The starting design is a 65-residue, three-helix minibinder set against tenascin from Stichopus japonicus. Every structure and every effect on binding described here is a computed prediction, not a measurement.

Target sequence: MNHSKFTAKMVGCCFRSEVGGSVSFYETWNNYRDGFGDLNSSFWLGNEKLHVISAQRDHQLRIDIWFNNTNDDSSYLHYNLFRVSSEATQYEITLGSYTGSYEYDYMDYHRDMKFSTYDQDNDLANQNCASTSYHPGGWWFNACHAIMLNGIYGNPWDTGICLFQRITRDKNCSVVAVDMKMKPL

Starting binder sequence: PGMSDEDYKLDETVSKDDPDAEAKLRLIAERMKARVRKNVPDEERAKAHVAFVDSQLADAIEALK

Here is the predicted structure of the unmutated complex.
């Protein structure tokens, strides 16, 4: 039980962090359920812990994203409610109202989606969004995503945020770090 | 056309030097908007996603210049 509780600017529990691509997020259902990685670098806390924490009391969600094209600036998304359901309902995500750096609500496409991994496909597409042929990594896929933050570190990583910059291979929009944090209301 | 092909295109890319770059970007954007309309049943939410794709397309086309 090392540093499961991170102190961040929002004073909350960090459940996902990406620093430098040292940990693969192409992981099984069981590993996403139980957690993986290194709390001092890159990690996923575990969907069961997200469920238990968010079921005990209402939480808000904060996502911070750092891009290669900015040295000091980051973008953020905030949702005033964040809940993850039990494994019996495939860790469905519930999100409240959006505020953040973008006028576009990137997580809106993902509201009420089940979690999917390459070995457990719960998305709305005909094929597995999480597979190596599509968007390898665990996520609340629809068909497939408007935002996806658990992809393979580096380029090309289709996060959705740099939609056409990725398509035209504009390297100035590469994501280099991500934090996802939950905080009690 | 099957939902599978358009839903699963992984790494479509368009060279900025391609003389057909704008046409290809427009085709990609039409595919994205079709996925939105199919997979977001709430009409007002779908409109917002469609408007976003069109905005991003416009920026990308301007960047070709």
């Amino acid at each position: 039980m090392n540093h499961s509780k991170f102190t961040a600017k929002m004073v909350g529990c960090c459940f996902r962090s990406e620093v430098g691509g040292s940990v693969s997020f192409y992981e099984t259902w069981n590993n996403y359920r139980d957690g993986f990685g290194d709390l001092n670098s890159s990690f996923w806390l575990g969907n069961e812990k997200l469920h238990v924490i968010s079921a005990q009391r209402d939480h808000q969600l904060r996502i911070d994203i750092w891009f290669n094209n900015t040295n000091d600036d980051s973008s953020y998304l905030h949702y005033n409610l964040f809940r993850v359901s039990s494994e019996a309902t495939q860790y469905e995500i519930t999100l409240g109202s959006y505020t953040g750096s973008y006028e576009y609500d990137y997580m809106d496409y993902h509201r009420d989606m089940k979690f999917s991994t390459y070995d457990q496909d719960n998305d709305l597409a005909n094929q597995n969004c999480a597979s190596t042929s599509y968007h390898p990594g665990g996520w609340w896929f629809n068909a497939c995503h408007a935002i996806m933050l658990n992809g393979i570190y580096g380029n090309p990583w289709d996060t959705g945020i740099c939609l056409f910059q990725r398509i035209t291979r504009d390297k100035n929009c590469s994501v280099v770090a991500v934090d996802m944090k939950m905080k009690p209301l | 056309p099957g939902m599978s092909d358009e839903d699963y295109k992984l790494d479509e890319t368009v060279s900025k030097d391609d003389p057909d770059a704008e046409a290809k970007l427009r085709l990609i954007a039409e595919r994205m908007k079709a996925r939105v309309r199919k997979n977001v049943p709430d009409e007002e939410r779908a409109k917002a996603h469609v408007a976003f794709v069109d905005s991003q397309l416009a920026d990308a086309i301007e960047a070709l210049k």

Binder helix 3 lies across the target's Tyr104, Tyr106, Asp108 and Tyr109, meeting them through Arg45, His49 and Phe52. The binder's Leu25, Ile28, Gln56 and Ala60 gather around target Phe164, part of a hydrophobic helical patch with Leu163 and Ile167. From helix 1, Tyr8 rests on target Tyr134 and Thr13 on target Arg169.

Trial 1 mutates valine 53 to threonine and scores far below the parent sequence, the best design so far. This helix 3 valine only grazes target Phe164, yet the variant has no reliable placement. Threonine is similar in shape, so its hydroxyl may be unwelcome in nonpolar surroundings.

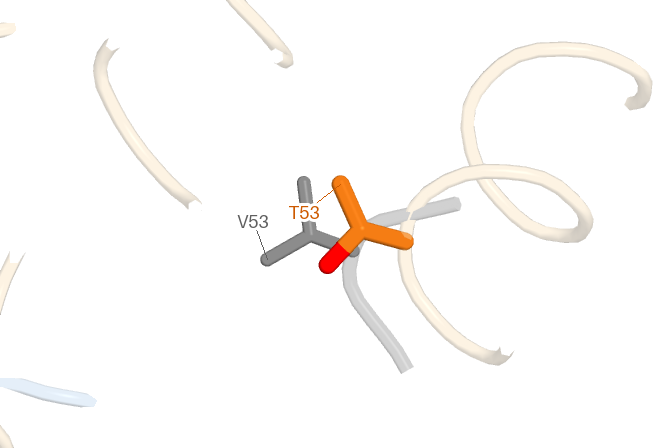
Valine 53 to threonine is overlaid on the parent pose, with the old side chain gray, the new one orange, and no target residue (blue in close-ups) near enough to draw. The close-ups each come from a single predicted structure, whose polar contacts are dashed; the discussion ignores those that don't recur across predictions.

Trial 2, glutamate 12 to alanine, also scores far below the parent sequence. The helix 1 glutamate lightly touches target Arg166, and the variant cannot be placed with confidence. Lost charge attraction is possible, but so faint a contact explains little.

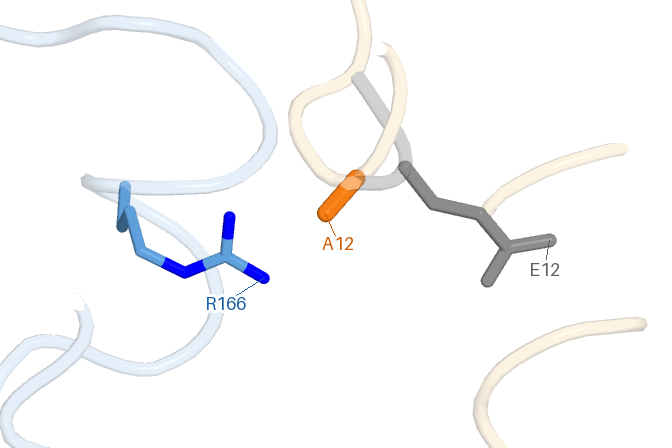
Glutamate 12 to alanine is overlaid on the parent pose beside target Arg166.

Trial 3 combines lysine 16 to glutamate, leucine 25 to phenylalanine and histidine 49 to glutamine, and scores far below the parent sequence. Binder Lys16, in a loop, has no stable target contact, while Leu25 lies against target Phe164 and Thr168. Binder His49 hydrogen-bonds to target Tyr104 and Asp108 and touches Tyr109. No dependable pose remains. Disruption of the histidine's network or crowding at position 25 could be responsible, but the mutations are not separated.

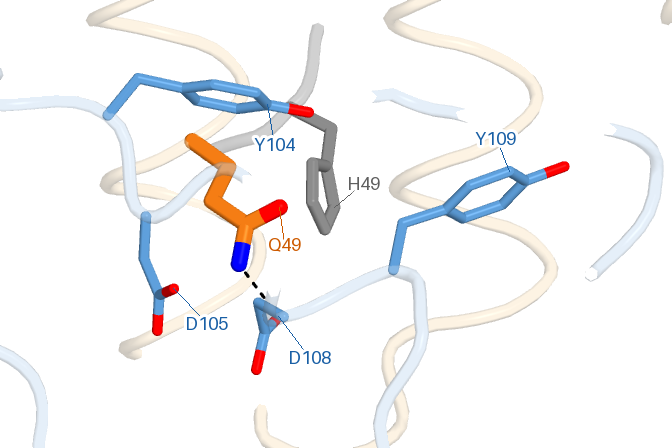
Histidine 49 to glutamine is shown with target Tyr104, Asp105, Asp108 and Tyr109.

Trial 4 changes threonine 13 to tyrosine and scores above the parent sequence. Where threonine meets only target Arg169, the larger ring also reaches Thr168, plausibly burying more surface. Binder Leu10 gains contact with target Pro156 and a backbone hydrogen bond with Arg166, and binder Asn39 gains a backbone hydrogen bond with target Asn142. Binder Tyr8 leaves target Tyr134. The mutation is carried forward.

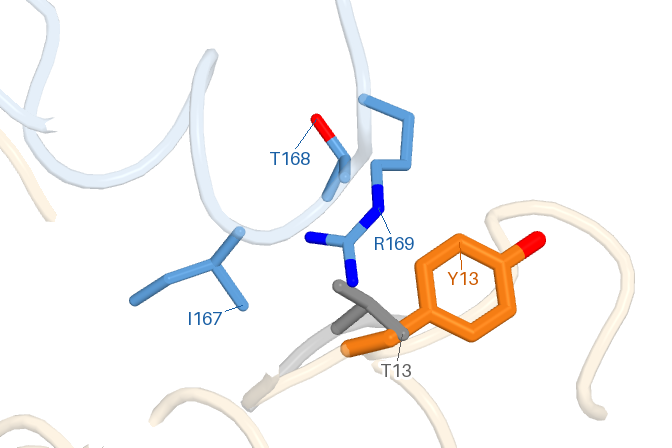
Threonine 13 to tyrosine is shown with target Ile167, Thr168 and Arg169.

In trial 5, lysine 38 to alanine scores far below the new parent sequence. This helix 2 lysine merely brushes target Asn126, which does not account for the variant's failure to settle into a clear pose.

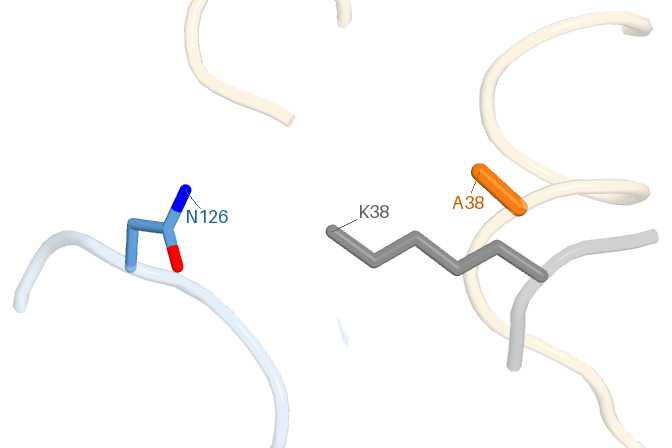
Lysine 38 to alanine appears beside target Asn126.

Trial 6 makes three mutations, aspartate 7 to tyrosine, aspartate 11 to serine and phenylalanine 52 to methionine, and scores far below the parent sequence. Beforehand, binder Asp7 rests on target Tyr134, Asp11 has a backbone hydrogen bond with target Arg169, and Phe52 sits against target Tyr104 and Tyr106. The variant's placement is uncertain. Helix 1 loses two negative charges and gains a bulky ring, but this trial cannot single out a cause.

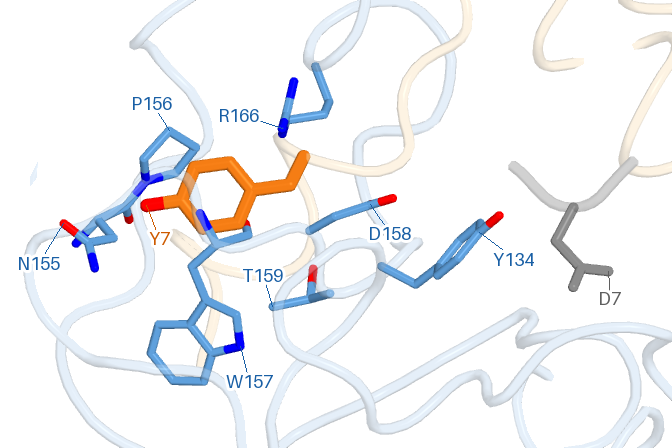
Aspartate 7 to tyrosine is overlaid on the parent pose among target Tyr134, Asn155, Pro156, Trp157, Asp158, Thr159 and Arg166.

Trial 7, lysine 9 to arginine, scores below the parent sequence. The helix 1 lysine lies against target Tyr134, whereas arginine only skims target Arg166, and binder Gln56 loses contact with target Leu163. Because the charge is unchanged, the broader guanidinium group may simply fit less well.

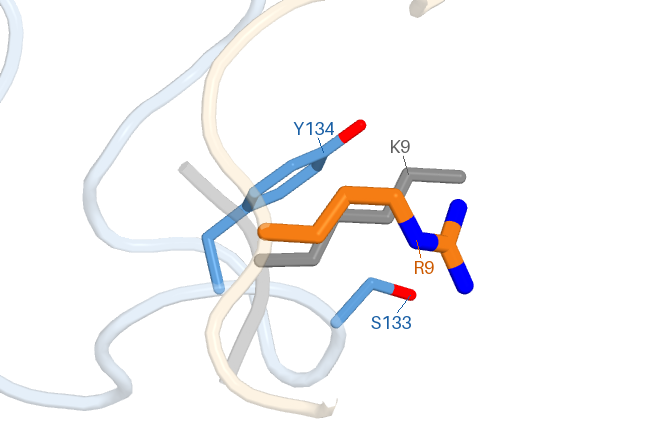
Lysine 9 to arginine is shown with target Ser133 and Tyr134.

Trial 8 takes leucine 57 to tyrosine, and the result scores far below the parent sequence. The helix 3 leucine contacts target Phe164, while the variant has no trustworthy pose. A rigid ring with a polar tip may be too much for this hydrophobic space.

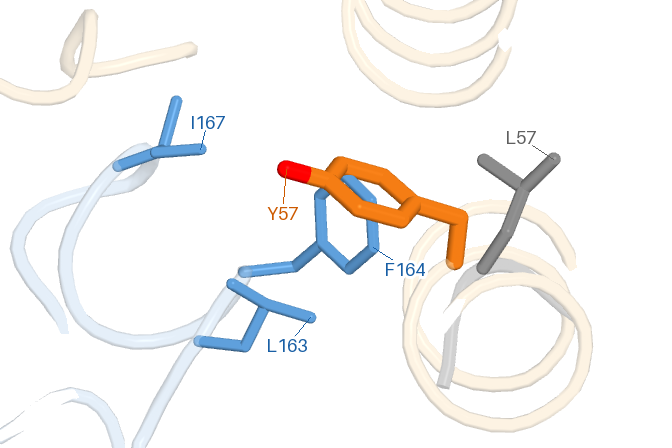
Leucine 57 to tyrosine is overlaid on the parent pose near target Leu163, Phe164 and Ile167.

In trial 9, arginine 35 to phenylalanine scores far below the parent sequence. From helix 2, the arginine hydrogen-bonds to the backbone of target Ala143. A phenyl ring cannot supply that bond, which may be why no clear pose emerges.

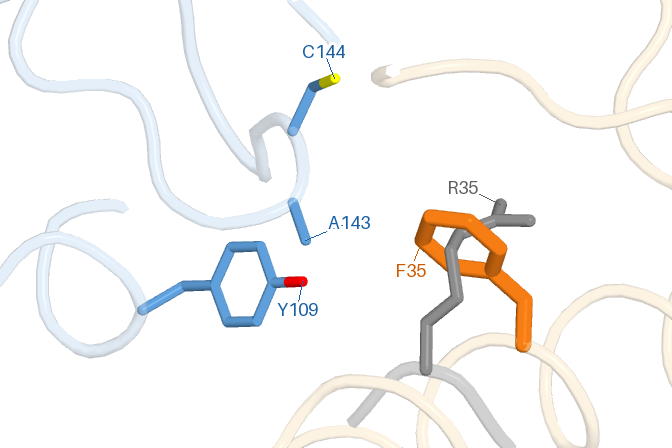
Arginine 35 to phenylalanine is shown with target Tyr109, Ala143 and Cys144.

Trial 10 joins aspartate 11 to serine, arginine 45 to glutamine and leucine 57 to phenylalanine, and scores far below the parent sequence. Binder Arg45, although close to the like charge of target Arg111, forms a salt bridge with target Asp108 and hydrogen-bonds to its backbone. Neutral glutamine cannot keep the bridge. The other mutations alter residues that meet target Arg169 and Phe164, so any of the three could contribute to the uncertain placement.

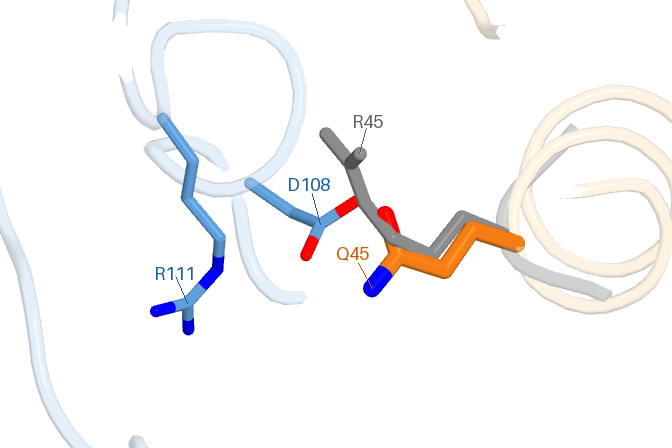
Arginine 45 to glutamine is overlaid on the parent pose with target Asp108 and Arg111.

Trial 11, arginine 35 to tyrosine, scores far below the parent sequence. Again no reliable pose forms, and the hydroxyl apparently cannot replace arginine's bond to target Ala143. The two aromatic results suggest that this position needs a flexible, positively charged donor.

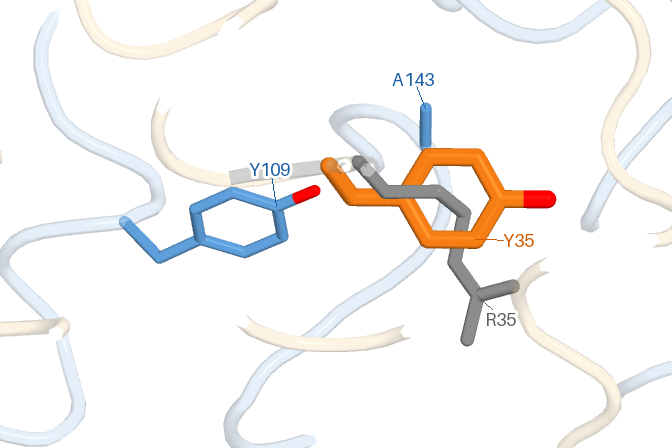
Arginine 35 to tyrosine is shown with target Tyr109 and Ala143.

Trial 12 mutates phenylalanine 52 to methionine alone and scores above the parent sequence. Methionine keeps the contacts with target Tyr104 and Tyr106, and its flexibility may let the binder settle differently. Binder Glu6 and Asp7 gain hydrogen bonds to target Tyr134 and His135, respectively, and binder Tyr8 reaches target Leu163. Binder Tyr13 leaves target Thr168, and Asn39 leaves target Leu124 and Asn142. The mutation is carried forward, and it implies that the loss in trial 6 involves one or both aspartate mutations.

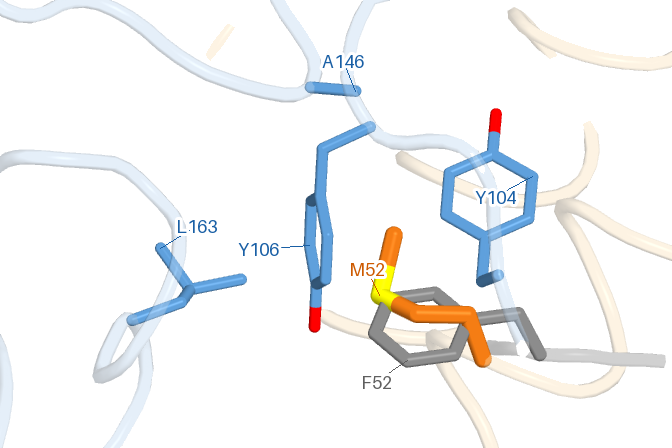
Phenylalanine 52 to methionine is shown with target Tyr104, Tyr106, Ala146 and Leu163.

Trial 13 combines serine 4 to aspartate, aspartate 11 to leucine and methionine 52 to phenylalanine, and scores above the parent sequence. Binder Asp11 hardly meets target Arg169, whereas leucine nestles against target Leu163, Phe164 and Ile167. Binder position 4, a loop residue previously without stable contact, now grazes target Cys144, and position 52 keeps both tyrosine partners.

The pose shifts. Binder Pro1 settles on target Tyr109, and Gly2 and Met3 form backbone-to-backbone hydrogen bonds with target His145 and Cys144, respectively, while the bonds from binder Glu6 and Asp7 disappear. Burial of the leucine is a plausible reason for the gain, though no variant isolates it. All three mutations are carried forward.

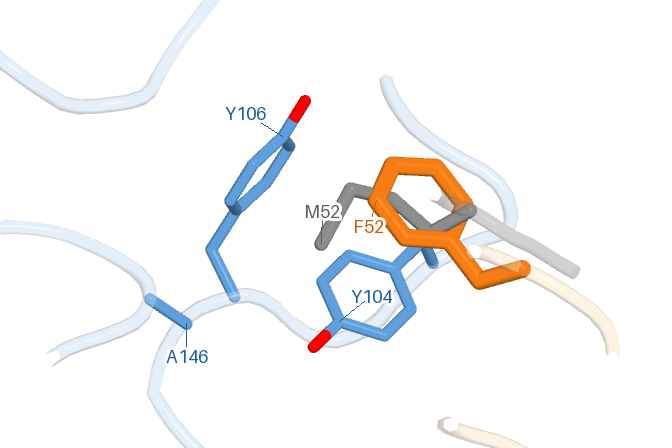
Methionine 52 to phenylalanine is shown with target Tyr104, Tyr106 and Ala146.

Trial 14 introduces glutamate 12 to histidine, leucine 25 to valine and leucine 57 to isoleucine, and scores about level with the parent sequence. Position 12 trades a hydrogen bond to target Tyr134 for one to Arg166. The shorter Val25 keeps target Phe164 but loses Ile167, while binder Ile57 meets Phe164 more fully than leucine does. Binder Met32 and Leu64 gain contacts with target Leu163 and Ile167, respectively. Gains and losses may cancel, and the mutations are not kept.

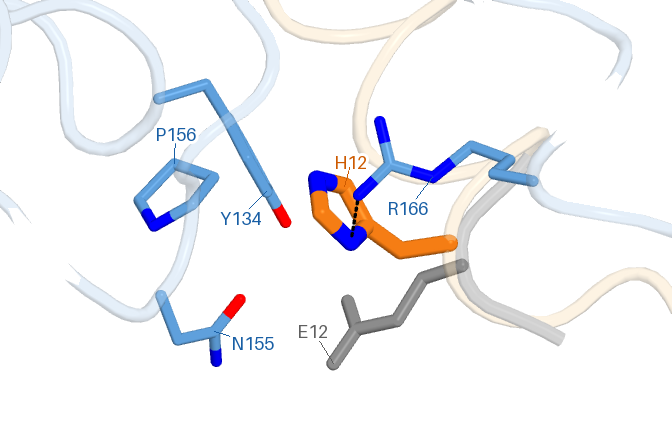
Glutamate 12 to histidine is shown with target Tyr134, Asn155, Pro156 and Arg166.

In trial 15, phenylalanine 52 to tyrosine scores about the same as the parent sequence. The ring stays against target Tyr104 and Tyr106 and adds a hydrogen bond to Tyr106, which may only repay the cost of taking the hydroxyl out of water. Phenylalanine stays.

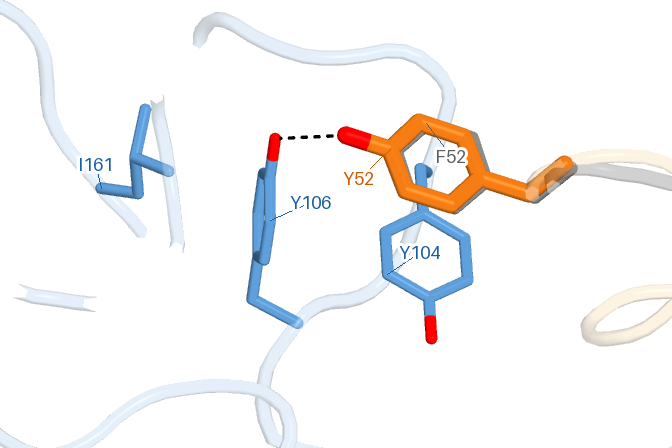
Phenylalanine 52 to tyrosine is shown with target Tyr104, Tyr106 and Ile161.

The best design comes from trial 13 and scores far above the start, with a confidently predicted interface. Its net mutations are serine 4 to aspartate, aspartate 11 to leucine and threonine 13 to tyrosine.

Final binder sequence: PGMDDEDYKLLEYVSKDDPDAEAKLRLIAERMKARVRKNVPDEERAKAHVAFVDSQLADAIEALK

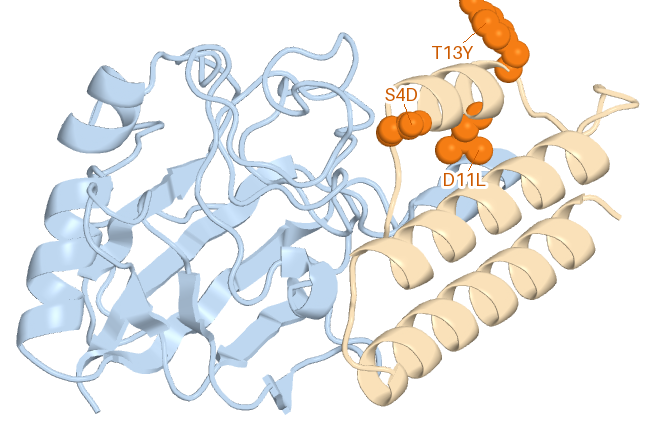
The final complex shows the target in pale blue, the binder in pale orange and the side chains that differ from the start as orange spheres.

Against this target, the predictions favor aliphatic side chains at binder positions 11, 25, 28 and 57 around the target's Leu163, Phe164 and Ile167. They also favor a hydrophobic residue at position 52 against target Tyr104 and Tyr106, where phenylalanine, methionine and tyrosine each serve in some context. Binder Arg45 and His49 supply a salt bridge and hydrogen bonds around target Asp108, although neither is mutated alone. In the final model, the binder's N-terminal backbone pairs with target Cys144 and His145, and binder Asp5, Tyr8, Lys9 and Glu12 surround target Tyr134. Binder Tyr13 helps when introduced but is not among the final contacts.

The predictions disfavor aromatic replacements for binder Arg35, tyrosine at 57, threonine at 53, arginine at 9, and alanine at 12 or 38. Several of these positions scarcely touch the target when mutated, so light contact alone does not mark a residue as free to change.